# Fitting an antibody to a multiubiquitin domain-containing protein

How does an antibody grip a surface where charged and oily groups lie side by side? This site, on a multiubiquitin domain-containing protein from Actinomycetes, includes a helix bearing glutamates and hydrophobic residues, flanked by strands and loops. Covering it sheds water, which is favorable for hydrocarbon but costly for charges left without partners.

Target sequence: MTATRTEPLAGSERQKEKDFVIVVNGVQHDLESAILHYEELVAIAFPVPPAPDTRYTVTYRKAKDPNHEGSLAPGQWVEVKKKGTIINVKTTNRS

Starting antibody Fv: VH: QVQLQETGGGLVQPGASMKLSCKASGFTIGDYNIYWVRQRPGQGLEWVAWITPGDGVTDYNDKVKGRATITRDTSSNTAYLQMSSLTSEDTAVYYCARYNLYLDYWGQGTTVTVSS VL: DIVLTQTPLTLPVSPGQRATISCRASQSLSRTIVTFLQWYQQKPGQPPKLLVYWNNNLASGVPARFSGSGSGTDFTLTIHPVEPEDFATYFCQQSLFGRITFGGGTKLEIK

Residues are numbered sequentially along each chain. All structures and binding effects here are computed, and none is measured. Each trial mutates the incumbent, the best design so far.

## Trial 1

Problem: What does light-chain W54->K, in CDR-L2, do to the starting design?

Solution: It is predicted to bind far worse. Tryptophan lies against target E39 and A43, whereas the lysine variant cannot be placed reliably. A positive charge near glutamate seems a poor substitute for a broad ring.

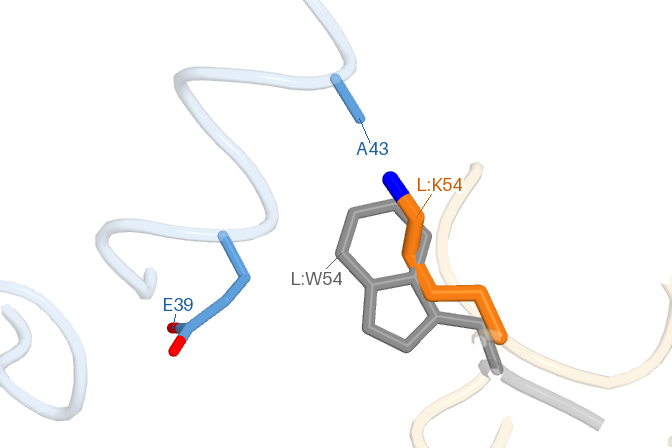
Light-chain W54->K, with the old side chain gray, the new one orange, and target E39 and A43 blue. Here and below, any dashes link polar atoms that lie close in one sampled model; the description keeps to bonds found in a majority of the models.

## Trial 2

Problem: How do heavy-chain L101->N in CDR-H3 and light-chain F36->T in CDR-L1 fare together?

Solution: Predicted binding is greatly reduced. The leucine covers target Y38, E39 and V42, and the phenylalanine covers H37, E39 and E40. Their polar replacements yield no dependable bound structure. Lost hydrophobic packing is a likely cause, though neither mutation is isolated.

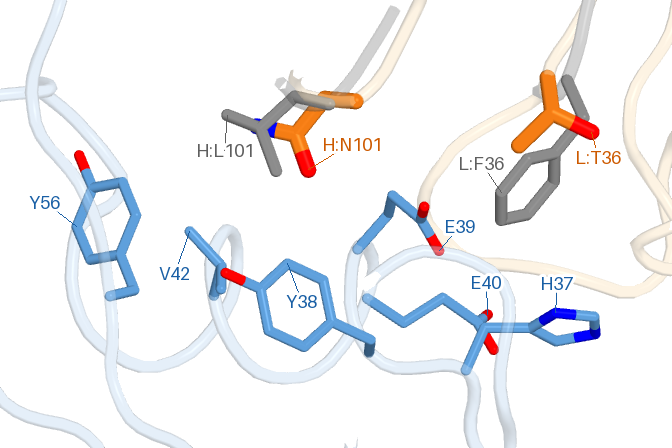
Heavy-chain L101->N and light-chain F36->T, laid onto the earlier pose beside target H37, Y38, E39, E40 and V42.

## Trial 3

Problem: Heavy-chain N100->G removes a CDR-H3 side chain. What follows?

Solution: The variant is predicted to bind better and becomes the incumbent. Asparagine hydrogen-bonds to the backbone of target T54, while glycine only grazes Y38 and P74. Heavy-chain L101 now reaches target P50, and the light-chain I33 backbone bonds to target E40, although light-chain R31 loses its hydrogen bonds and salt bridge. Glycine may give the loops room to settle.

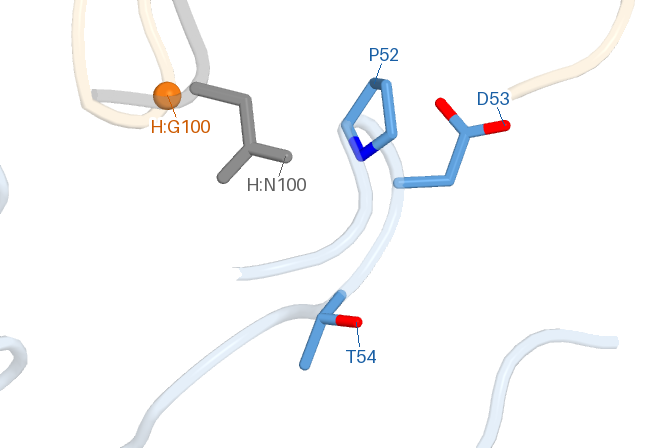
Heavy-chain N100->G near target P52, D53 and T54.

## Trial 4

Problem: What is the effect of heavy-chain P53->A in CDR-H2?

Solution: It is expected to help and is carried forward. Proline rests on target A73 and P74, which alanine scarcely reaches. Light-chain V34 gains packing with target E39, while heavy-chain L101 leaves target P50. These contacts do not explain the gain; relaxing proline's backbone constraint is one possibility.

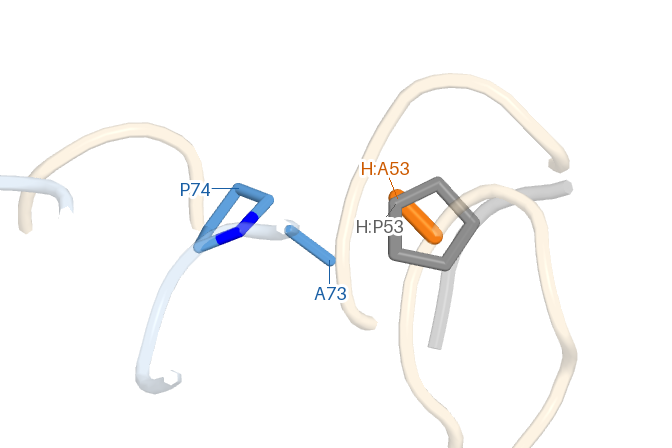
Heavy-chain P53->A beside target A73 and P74.

## Trial 5

Problem: CDR-H3 receives heavy-chain Y99->F and G100->L. How does binding respond?

Solution: The pair is predicted to impair binding severely. Phenylalanine preserves tyrosine's packing against target E39 and P74 but lacks the hydroxyl that bonds to E39. Leucine adds contact with target R55. The missing bond, the bulk replacing glycine, or both could be responsible.

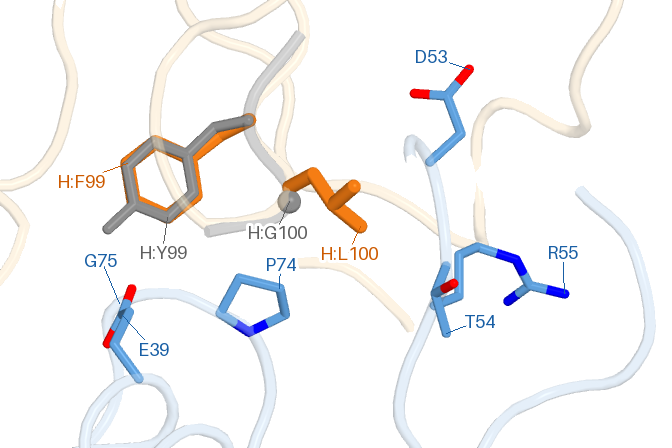
Heavy-chain Y99->F and G100->L with target E39, R55 and P74.

## Trial 6

Problem: What happens with heavy-chain Y99->A alone?

Solution: This design is predicted to bind far worse. Alanine keeps neither the hydrogen bond to target E39 nor the packing on E39 and P74, and light-chain W54 loses target A43. Tyrosine appears to be an anchor spanning the target's helix and neighboring loop.

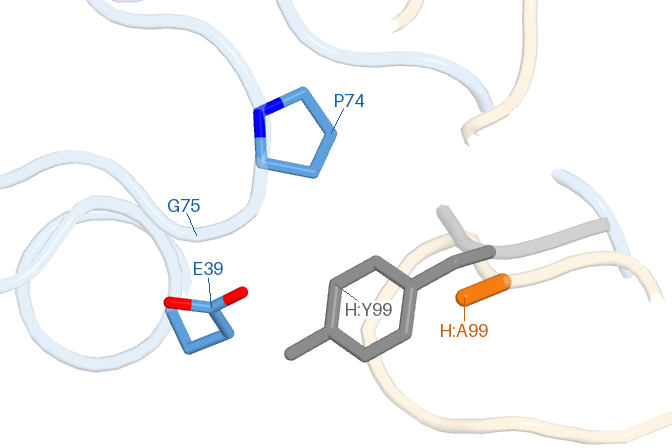
Heavy-chain Y99->A with target E39, P74 and G75.

## Trial 7

Problem: Light-chain I33->V in CDR-L1 accompanies light-chain F97->G in CDR-L3. What results?

Solution: Predicted binding is improved, and both mutations join the incumbent. Valine retains isoleucine's backbone hydrogen bond to target E40 and its packing on E40 and I44. Glycine gives up phenylalanine's packing on target H37 and W77, merely brushing H37 and G75. The contacts offer no clear reason for the gain, and neither mutation can be credited alone.

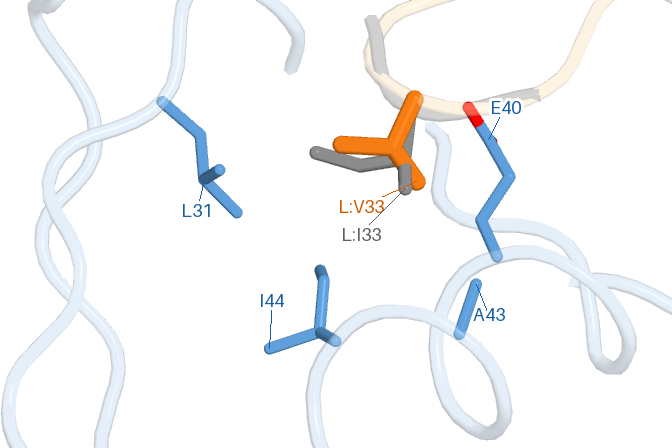
Light-chain I33->V among target L31, E40, A43 and I44.

## Trial 8

Problem: How does a variant with heavy-chain N33->L in CDR-H1 and G100->R in CDR-H3 compare?

Solution: It is predicted to bind worse. Leucine still meets target P74, but cannot donate asparagine's hydrogen bond to that backbone. Unlike glycine, arginine lies along target D53 and T54 and bonds to the T54 backbone. Those additions may fail to repay the lost bond, or arginine itself may strain the loop.

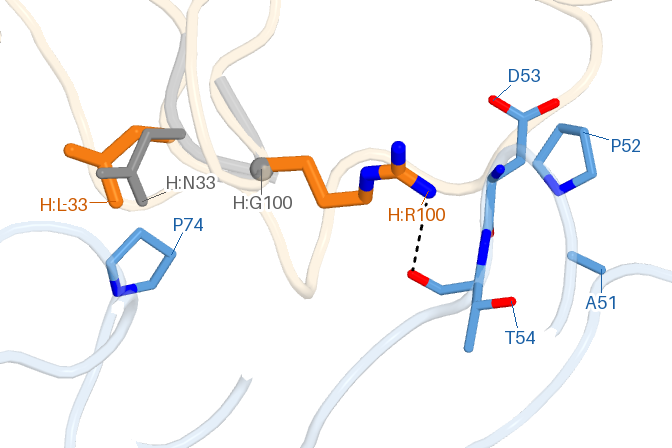
Heavy-chain N33->L and G100->R near target D53, T54 and P74, with the old binder laid onto the new pose.

## Trial 9

Problem: Heavy-chain T52->S removes a methyl group from CDR-H2. What is the effect?

Solution: Predicted binding is essentially unchanged, so the incumbent stays. Threonine only skims target A73 and Q76, and serine makes no lasting contact, suggesting that the methyl contributes little.

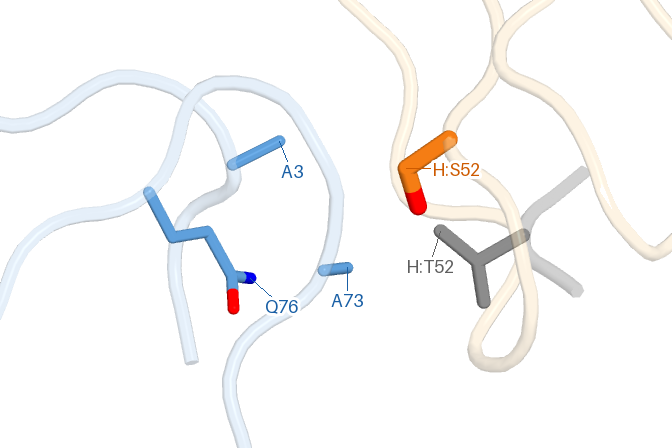
Heavy-chain T52->S near target A3, A73 and Q76.

## Trial 10

Problem: How does light-chain W54->K fare in the current incumbent?

Solution: Again it is expected to hurt greatly. The ring's packing on target E39 and A43 disappears, and lysine finds no stable partner. The same result in two backgrounds strengthens the inference that this part of the helix favors a broad packing surface over a flexible charge.

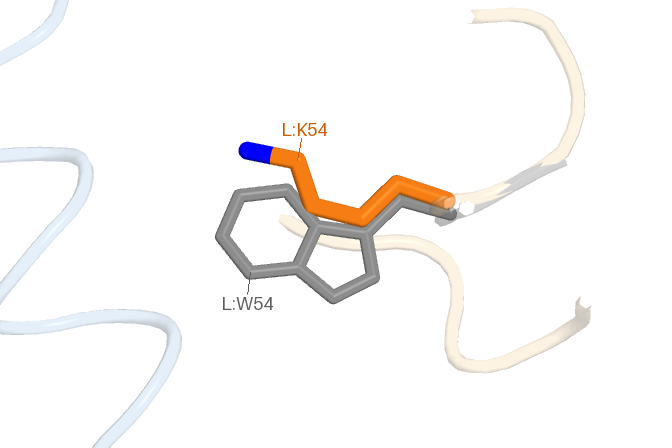
Light-chain W54->K, with the old binder laid onto the new pose and no target residue close enough to draw.

## Trial 11

Problem: What does heavy-chain V57->T, in CDR-H2, do?

Solution: The variant is predicted to bind about as well and is not kept. Valine has no persistent target contact, and the similarly shaped threonine just grazes target Q76. The position probably lies at the rim, where a hydroxyl can remain in water.

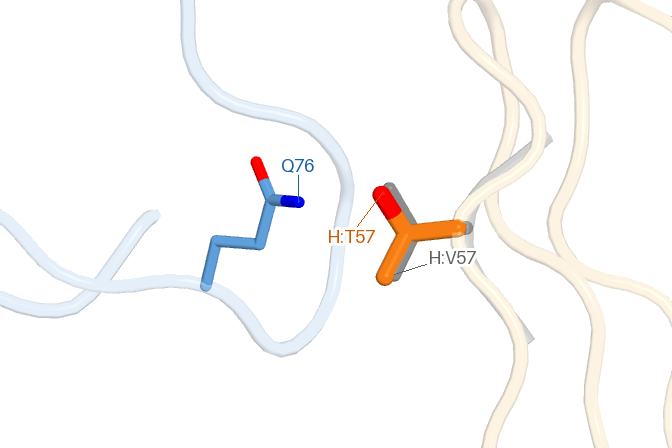
Heavy-chain V57->T beside target Q76.

## Trial 12

Problem: What comes of light-chain R31->G in CDR-L1 with light-chain I100->L in CDR-L3?

Solution: Predicted binding stays about level, and the incumbent stands. Arginine and glycine both make only glancing contact with target E40, and neither isoleucine nor leucine engages the target. The antibody shifts, so light-chain T32 meets target S33 and bonds to the target I35 backbone, while heavy-chain N33 loses packing on target P74. These changes may offset one another.

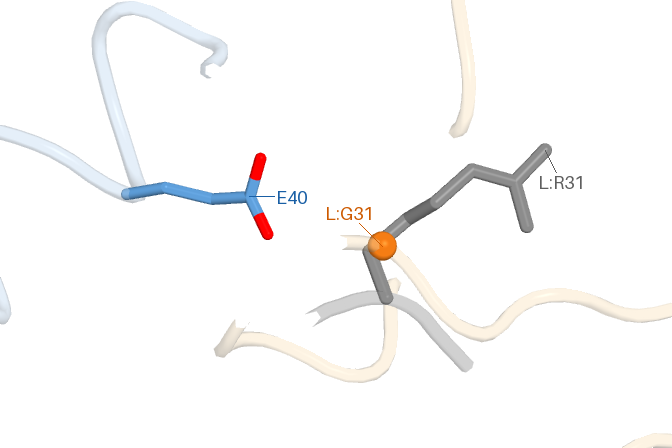
Light-chain R31->G beside target E40.

## Trial 13

Problem: Heavy-chain R98->F exchanges a charge for a ring in CDR-H3. What follows?

Solution: It is expected to make little difference and is not adopted. Arginine's salt bridge to target D53 vanishes, and phenylalanine makes no regular contact, though heavy-chain L101 gains target Y56. The bridge may be worth little, as is common for ion pairs exposed to water, or the new packing may compensate.

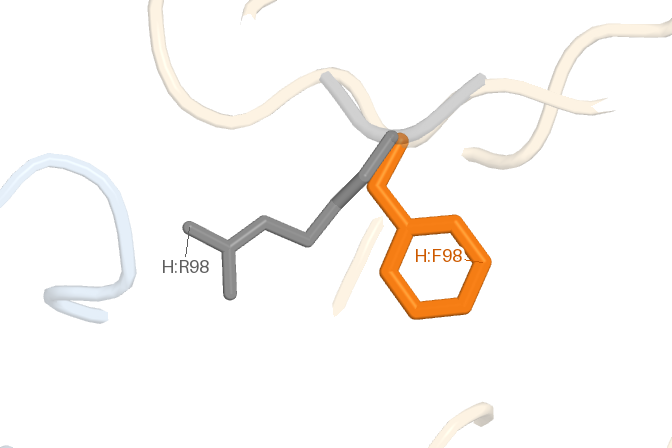
Heavy-chain R98->F, with the old binder laid onto the new pose and no target residue within drawing range.

## Trial 14

Problem: How does light-chain F36->L, in CDR-L1, affect binding?

Solution: It is predicted to impair binding. Phenylalanine spans target H37, E39 and E40, but leucine reaches only E39. The backbones of light-chain T32 and V33 also lose their hydrogen bonds to target E40, although light-chain R31 gains contacts. The ring probably both covers the target and positions its own loop.

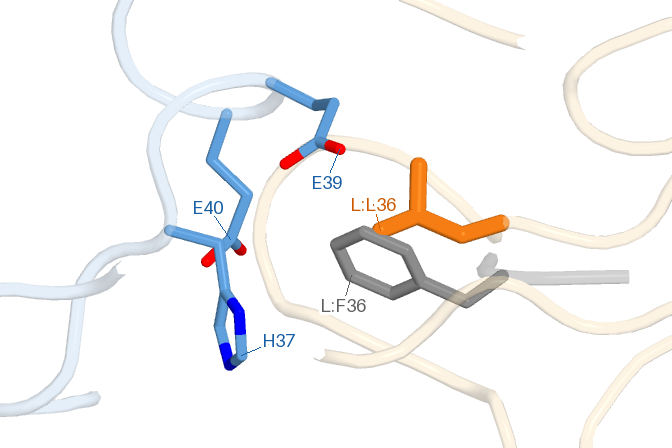
Light-chain F36->L with target H37, E39 and E40.

## Trial 15

Problem: Heavy-chain L101->W enlarges a CDR-H3 side chain. What results?

Solution: Predicted binding is sharply reduced. Tryptophan keeps leucine's contacts with target Y38, E39 and V42, adds P50, P52 and Y56, and bonds to the T54 backbone. However, heavy-chain Y99 loses packing on target E39, heavy-chain N33 loses packing on target P74, and light-chain V33 loses its bond to target E40. The large ring seems to gain local contacts by disturbing more valuable ones.

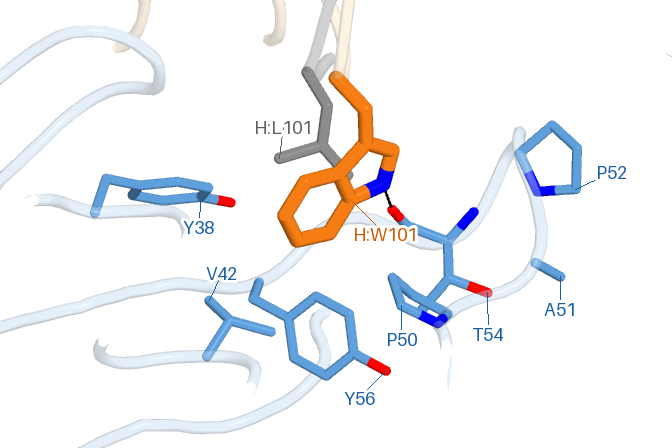
Heavy-chain L101->W among target Y38, V42, P50, P52, T54 and Y56.

## Trial 16

Problem: What happens when heavy-chain V57->N in CDR-H2 joins light-chain S30->T in CDR-L1?

Solution: Predicted binding is about the same, and neither is retained. Asparagine forms a hydrogen bond to target T4 where valine has no steady partner; light-chain position 30 stays disengaged. The new bond may simply replace one to water.

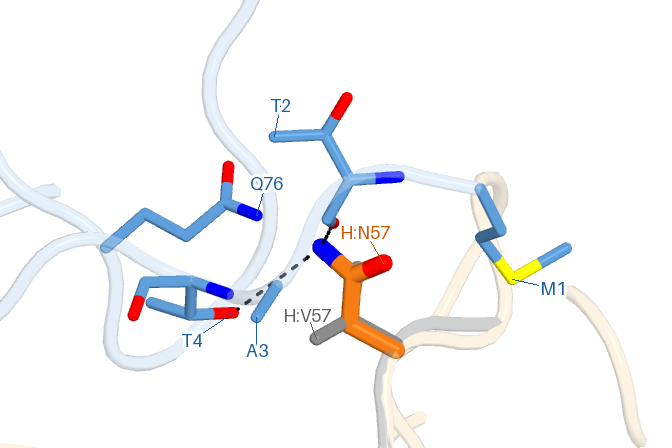
Heavy-chain V57->N near target T4 and Q76, with the old binder laid onto the new pose.

## Trial 17

Problem: How do heavy-chain N33->S in CDR-H1 and Y99->W in CDR-H3 fare?

Solution: Together they are expected to hurt. Serine loses asparagine's hydrogen bond and packing at target P74, only brushing that loop. Tryptophan still bonds to target E39 and rests on P74, but lacks tyrosine's packing against E39. Either loss could account for the result.

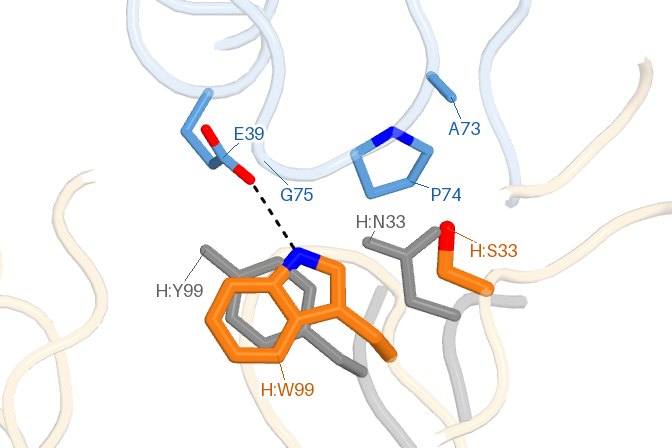
Heavy-chain N33->S and Y99->W with target E39, A73, P74 and G75.

## The resulting design

The best design is the incumbent from trial 7, carrying heavy-chain P53->A and N100->G with light-chain I33->V and F97->G. It is predicted to bind far better than the start, and its interface is modelled with confidence.

Final sequence: VH: QVQLQETGGGLVQPGASMKLSCKASGFTIGDYNIYWVRQRPGQGLEWVAWITAGDGVTDYNDKVKGRATITRDTSSNTAYLQMSSLTSEDTAVYYCARYGLYLDYWGQGTTVTVSS VL: DIVLTQTPLTLPVSPGQRATISCRASQSLSRTVVTFLQWYQQKPGQPPKLLVYWNNNLASGVPARFSGSGSGTDFTLTIHPVEPEDFATYFCQQSLGGRITFGGGTKLEIK

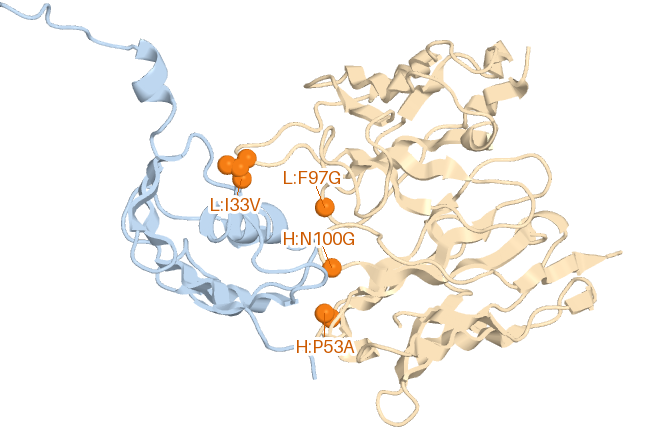
The final complex, with the target pale blue, the binder pale orange and side chains that differ from the start as orange spheres.

## What this target wants

The predictions favor aromatic and hydrophobic cover for the helix around target E39 and E40, with hydrogen bonds to those glutamates. Heavy-chain Y99 supplies a ring and a hydroxyl, light-chain F36 and W54 supply broad aromatic faces, and heavy-chain L101 supplies a medium-sized hydrophobe. The CDR-L1 backbone bonds to target E40. Heavy-chain N33 offers an amide to the target P74 backbone, though its importance is inferred only from paired mutations.

Around this core, the predictions favor small residues: glycine at heavy-chain 100, alanine at heavy-chain 53 and, as a pair, valine and glycine at light-chain 33 and 97. Heavy-chain 52, 57 and 98 tolerate the replacements tried.

They disfavor lysine at light-chain 54, removing the rings at heavy-chain 99 or light-chain 36, and tryptophan at heavy-chain 101. Extra contacts are not expected to help if they unsettle the core.